Q: The target is the bacterial Immunity protein 10: MEIISINTYYKIEDDILTIAFADSDKPNPDNYLILQREVDDLEYYYYEINSQQYSGIGGFKRVEIYSNKLVIYFQEKQKIYQNSIENLIITYKPDKRLNEFIEYIFGESDCEVVVY

The starting binder is: QPPPSNEEFIDMYREASANGMSVREFVKIYHETYVVPDDMNDGDDDDDKKKAKLKFIFRAQIVKIEEFVLN

In silico complex, binder last:
């Protein structure tokens, strides 16, 4: 599954870092990803893909972080969007602060993190 | 009980906003009215994980209104 993000958001509010990617800047985008983590060193990260129904805490196997994209590999043992083991690829405009926040989301978690 | 669809959520916010309700007030009422889905069926999640998930869902709903509905 691939998301070409034309609407990228990130902010820390109420001690929660939120990163959001969407393929549209209009209401109700076709595809979106929300990632969240508390600022204060909890190891839990949250994800939501296209619906609150397809959300969870943790459970990624590996993430690969590039200047212009994020690649997510799911663990098979967790309920994931549509039972796919498929990679999620998010392409976005390069932004150094964004990449630092993505690394923060997954830092010191159960997920393998690779930075390119 | 499943949460409302994205379209239902947007329609509910639009009505609340027309009555002068702030985004945060709306999400608070929505969250209290529509209990978010339970923990996973394994039932082993601790209270800290449950609390974190509720906070994340609350914040995600605010972001969806401000960044995906109102833009």
């Amino acid at each position: 599954m691939e998301i070409i993000s034309i609407n990228t958001y990130y902010k820390i509010e109420d001690d929660i870092l939120t990163i959001a990617f969407a393929d549209s800047d209009k209401p109700n985008p076709d595809n979106y990803l929300i990632l969240q983590r508390e600022v204060d060193d909890l190891e839990y990260y949250y994800y939501e893909i296209n619906s609150q129904q397809y959300s969870g805490i943790g459970g990624f196997k590996r993430v690969e972080i590039y200047s212009n994209k994020l690649v997510i590999y799911f663990q098979e043992k967790q309920k994931i969007y549509q039972n796919s083991i498929e990679n999620l690829i998010i392409t976005y405009k390069p932004d150094k602060r964004l990449n630092e926040f993505i690394e923060y989301i997954f830092g010191e978690s159960d997920c393998e993190v690779v930075v390119y | 009980q499943p949460p409302p669809s994205n379209e239902e959520f947007i329609d509910m916010y639009r009505e609340a906003s027309a009555n002068g309700m702030s985004v945060r007030e709306f999400v608070k009422i929505y969250h209290e009215t529509y209990v978010v889905p339970d923990d996973m069926n394994d039932g082993d999640d601790d209270d800290d994980k449950k609390k974190a998930k509720l906070k994340f869902i609350f914040r995600a709903q605010i972001v969806k209104i401000e960044e995906f509905v109102l833009n």

A: All structures and outcomes here come from prediction, not from measurement.

Q: With that binder as the template, does N6K+F68S bring about stronger predicted binding?

A: No, predicted binding weakens greatly. In the template, binder N6 hydrogen-bonds to the backbone of target N50, and binder F68 nestles against target A20, A22, P29 and Y32. The mutant cannot be placed reliably. Losing the ring may matter, but neither substitution is tested alone.

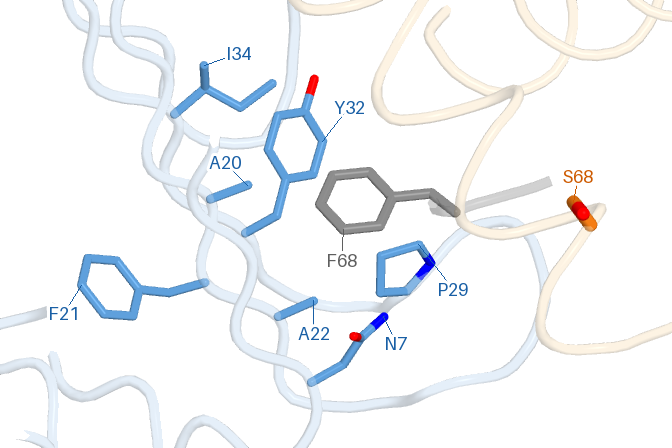
F68S overlaid on the template's pose, with the old side chain gray, the new one orange and target residues, including A20, A22, P29 and Y32, blue. Throughout, dashed lines are the polar contacts of just the one model drawn; the discussion ignores those that don't recur across predictions.

Q: Does A60L cost us anything in modelled binding?

A: Yes, a great deal. Binder A60, in helix 3, rests on I34 in a target strand. Leucine leaves no dependable docked structure, which suggests that it is too bulky here.

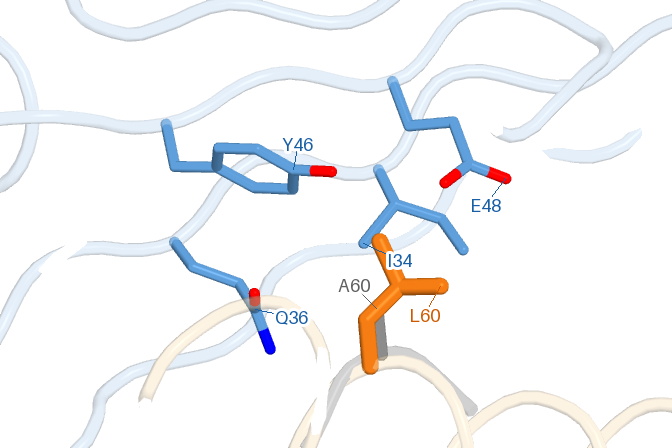
A60L beside target I34, Q36, Y46 and E48.

Q: Does A60F reduce predicted binding?

A: Yes, sharply, and the binder's placement is again uncertain. A ring could suit the hydrophobic target I34 chemically, but probably cannot fit where alanine's methyl group sits.

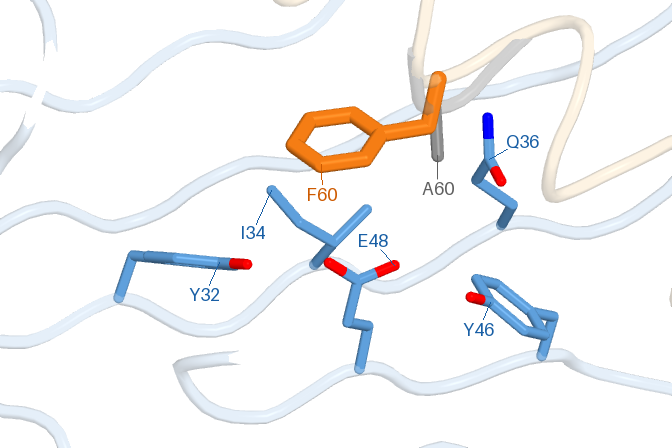
A60F among target Y32, I34, Q36, Y46 and E48.

Q: Is K49Q predicted to bind more strongly than the template?

A: Yes, and it becomes the template. Glutamine removes a positive charge from helix 3 but lies against target Y44 and I57 just as lysine does, so its own contacts don't explain the gain. Elsewhere, binder I10 and F68 reach target P27, while binder R59 leaves target Q36.

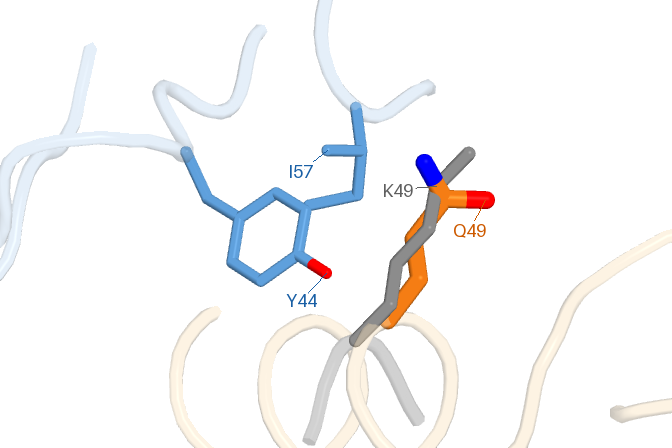
K49Q next to target Y44 and I57.

Q: Does D46V+V69L cost any binding?

A: Yes, much of the predicted binding is lost. The binder's loop residue D46 only grazes target Y44, as its helix 3 residue V69 does target P27. The mutant has no trustworthy placement, and such light contacts don't reveal why.

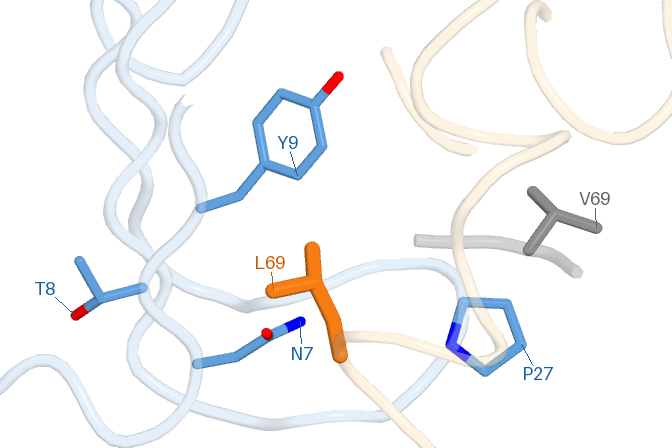
V69L overlaid on the template's pose, with target N7, T8, Y9 and P27.

Q: Does R59Y reduce binding?

A: Yes, predicted binding falls. Binder R59, in helix 3, forms salt bridges with target E13 and D14. Tyrosine still touches target E13 and I16 and hydrogen-bonds to D14, but this acidic patch seems to prefer a positive charge.

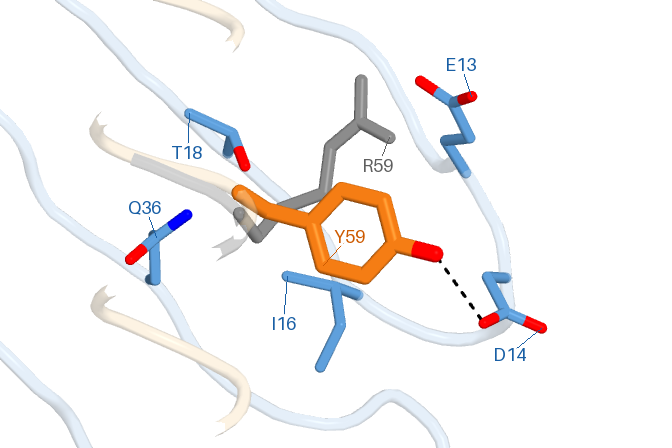
R59Y with target E13, D14 and I16.

Q: Does R24K give stronger binding?

A: No, modelled binding roughly matches the template's, so R24 stays. This helix 2 arginine pairs with target D14, whereas lysine finds no lasting partner. The salt bridge may be dispensable, or offset by new contacts from binder P3 and P4 to target Q52 and S51.

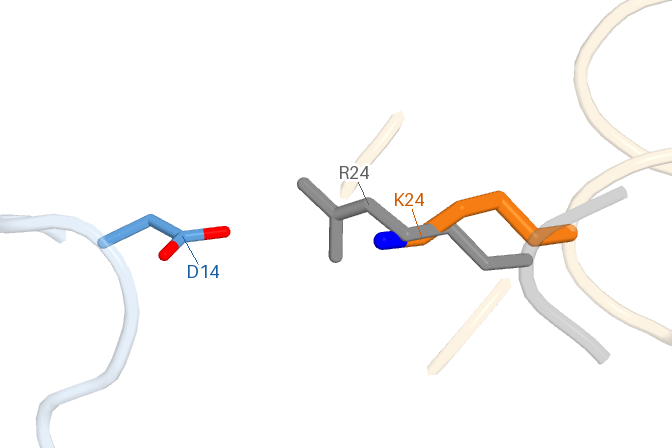
R24K with target D14.

Q: Does P3L cost us anything?

A: No, it gains predicted binding and joins the template. Proline in the binder's N-terminal loop touches target Q53, while leucine lies against target Q52, which also gains a hydrogen bond from binder Q61. The longer, more flexible residue may fit this target loop better.

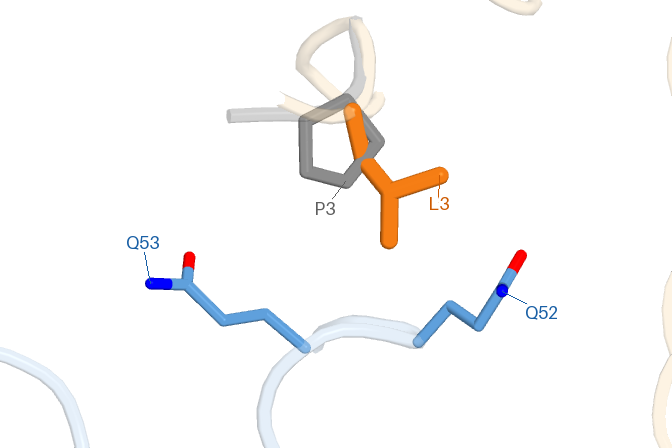
P3L beside target Q52 and Q53.

Q: Does D39V+D45L reduce binding?

A: No, predicted binding increases, and both substitutions enter the template. Neither position, 39 in helix 2 or 45 in a loop, holds a contact with the target before or after. Elsewhere, binder V35 meets target Q52 and binder K53 hydrogen-bonds to target S55, though other contacts lapse. The effect may be indirect, through shape or reduced negative charge, and cannot be assigned to either substitution.

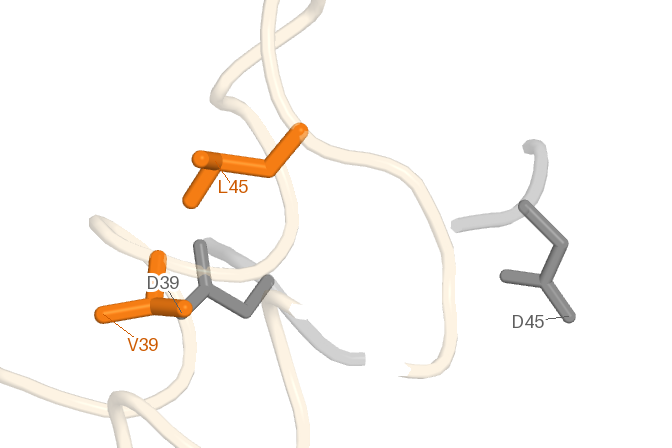
D39V+D45L, with no target residue near enough to draw.

Q: Does A60Q strengthen binding over this template?

A: No, predicted binding weakens. Glutamine keeps the contact with target I34 and adds a hydrogen bond to target E48, but binder V35 and K55 lose packing against the target. Making room for the longer side chain probably disturbs the fit.

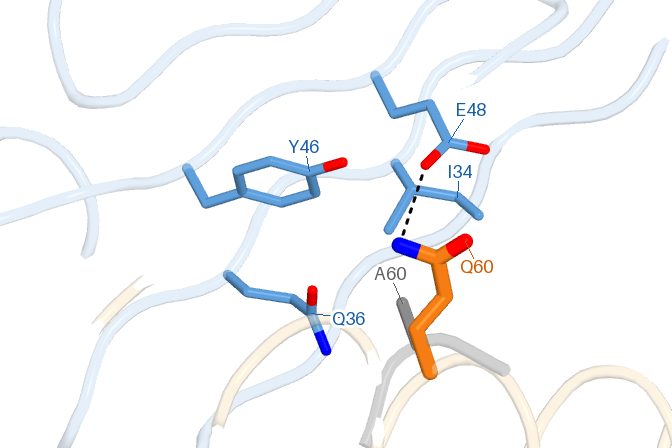
A60Q with target I34, Q36, Y46 and E48.

Q: Is there a cost to D48M?

A: No, modelled binding holds, and the template is unchanged. Aspartate in helix 3 sits against target Y44, which methionine only brushes, so the added hydrophobic surface apparently goes unused.

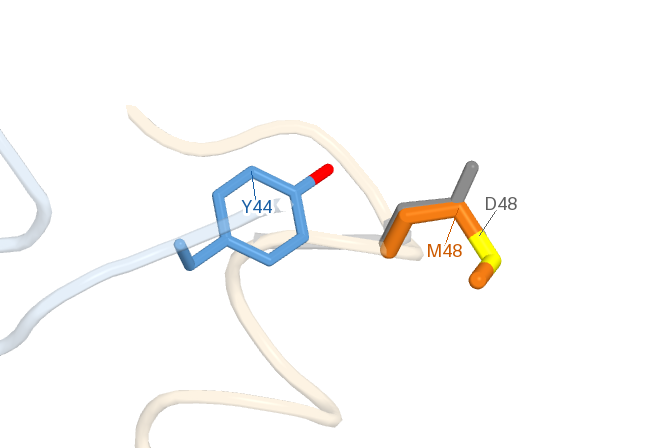
D48M near target Y44.

Q: Does the reversal Q49K bring stronger binding?

A: No, predicted binding about equals the template's, and Q49 stays. Glutamine now touches only target Y44, and lysine adds target I57. Glutamine's earlier advantage seems to depend on the surrounding sequence.

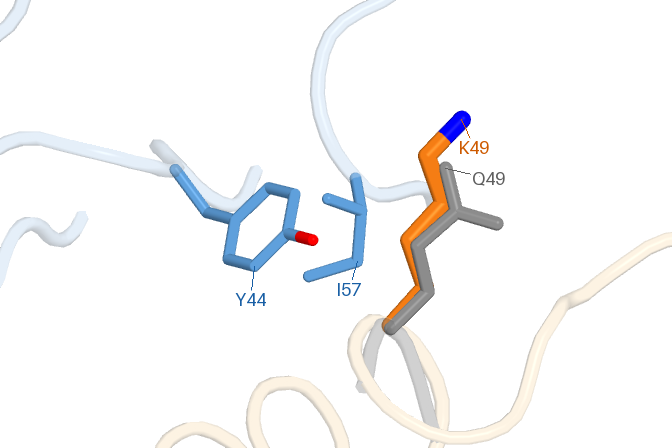
Q49K next to target Y44 and I57.

Q: Does I57K+Q61F lose us any binding?

A: No, predicted binding holds, and the template stands. In helix 3, binder I57 lies against target Y46 and Q52; lysine keeps the former and hydrogen-bonds to the latter's backbone. At binder position 61, phenylalanine trades a hydrogen bond to target Q52 for packing against it. These exchanges may balance.

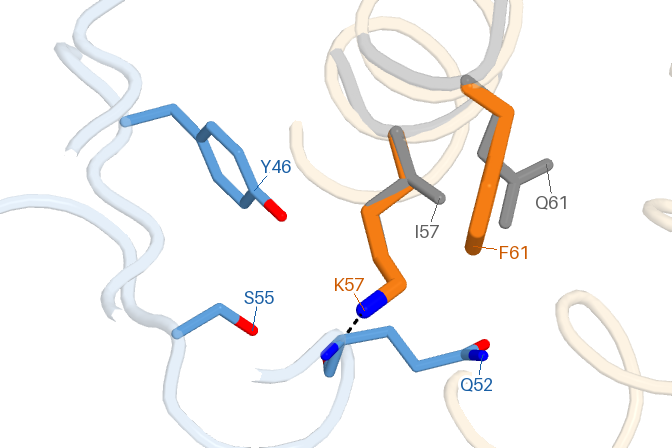
I57K+Q61F with target Y46, Q52 and S55.

Q: Does F56Q+E67I reduce binding?

A: Yes, modelled binding drops. Binder F56, in helix 3, is surrounded by target I16, Q36, R37, E38, Y44, Y46 and I57. Glutamine reaches only Q36 and Y46, albeit with an extra hydrogen bond to Q36. Binder position 67 touches target Y9 either way. The missing ring is a plausible cause, though no mutant isolates it.

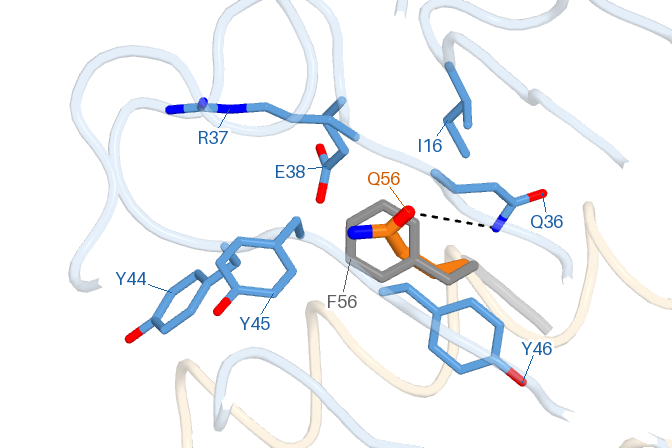
F56Q amid target I16, Q36, R37, E38, Y44 and Y46.

Q: Does I10M+V35Y make binding stronger?

A: No, it is predicted to weaken. Binder I10, in helix 1, leans on target loop residues P27 and N28, and methionine gives up that hold. In helix 2, tyrosine meets target Q52 as valine does, but binder Q61 loses its hydrogen bond there. Either substitution could be responsible.

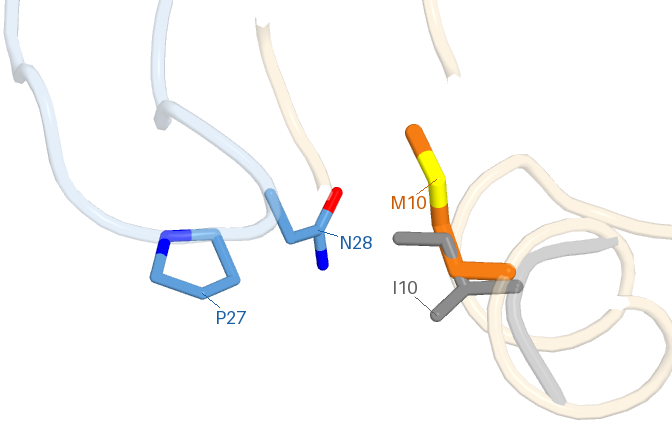
I10M with target P27 and N28.

Q: Does E7L+R14W carry a cost?

A: No, expected binding holds, leaving the template as it is. In helix 1, leucine firms up glutamate's faint contact with target N28, while tryptophan loses arginine's glancing one with target P27. Both positions look peripheral.

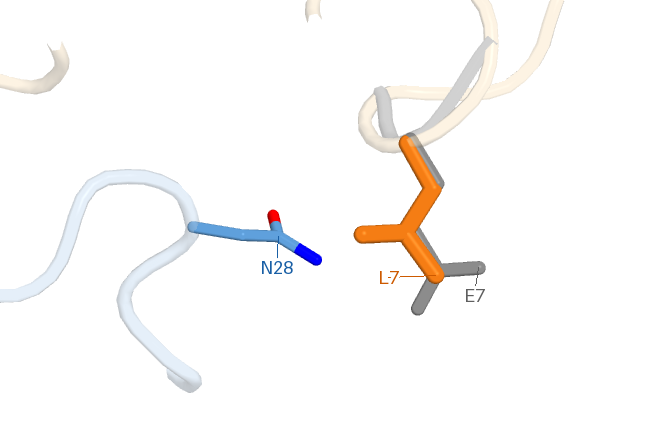
E7L beside target N28.

Q: Does A60S reduce binding?

A: No, predicted binding holds, though the template keeps alanine. Serine rests on target I34 just as alanine does. Alongside leucine, phenylalanine and glutamine, this suggests that size matters more here than polarity.

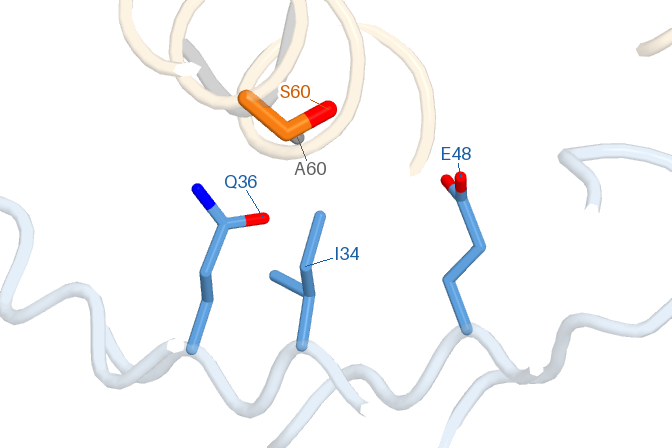
A60S with target I34, Q36 and E48.

Q: Which design comes out best overall?

A: The one carrying P3L+D39V+D45L+K49Q, which has a confidently modelled interface and is predicted to bind far better than the start: QPLPSNEEFIDMYREASANGMSVREFVKIYHETYVVPDVMNDGDLDDDQKKAKLKFIFRAQIVKIEEFVLN

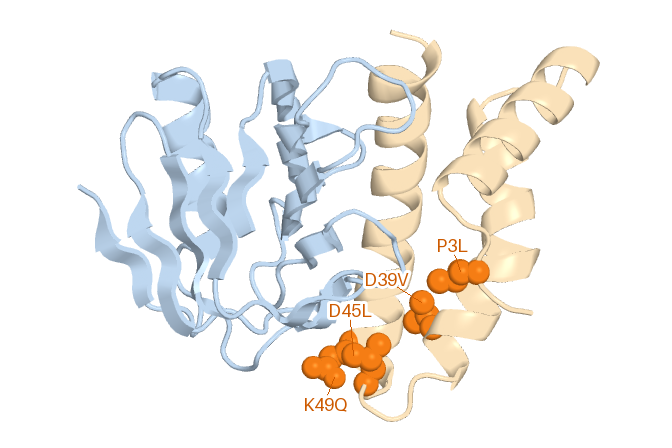
The final complex, with the target pale blue, the binder pale orange and the side chains of P3L+D39V+D45L+K49Q as orange spheres.

Q: What does this target want from a binder?

A: The predictions favor helix 3 lying close against the target's strands. It carries aromatic F56 near target Q36 and Y46, aromatic F68 near target P29 and Y32, positive R59 by target E13 and D14, and a small residue, alanine or serine, at position 60 over target I34. The case for the rings rests on their contacts and on paired substitutions.

Beyond that helix, the predictions favor binder L3 against target Q52, the combination of binder V39 and L45 away from the interface, and possibly binder I10 on target P27 and N28. They argue against removing the charge at binder position 59, against swapping the rings for smaller polar groups and, most clearly, against adding bulk at position 60, even when it brings a hydrogen bond.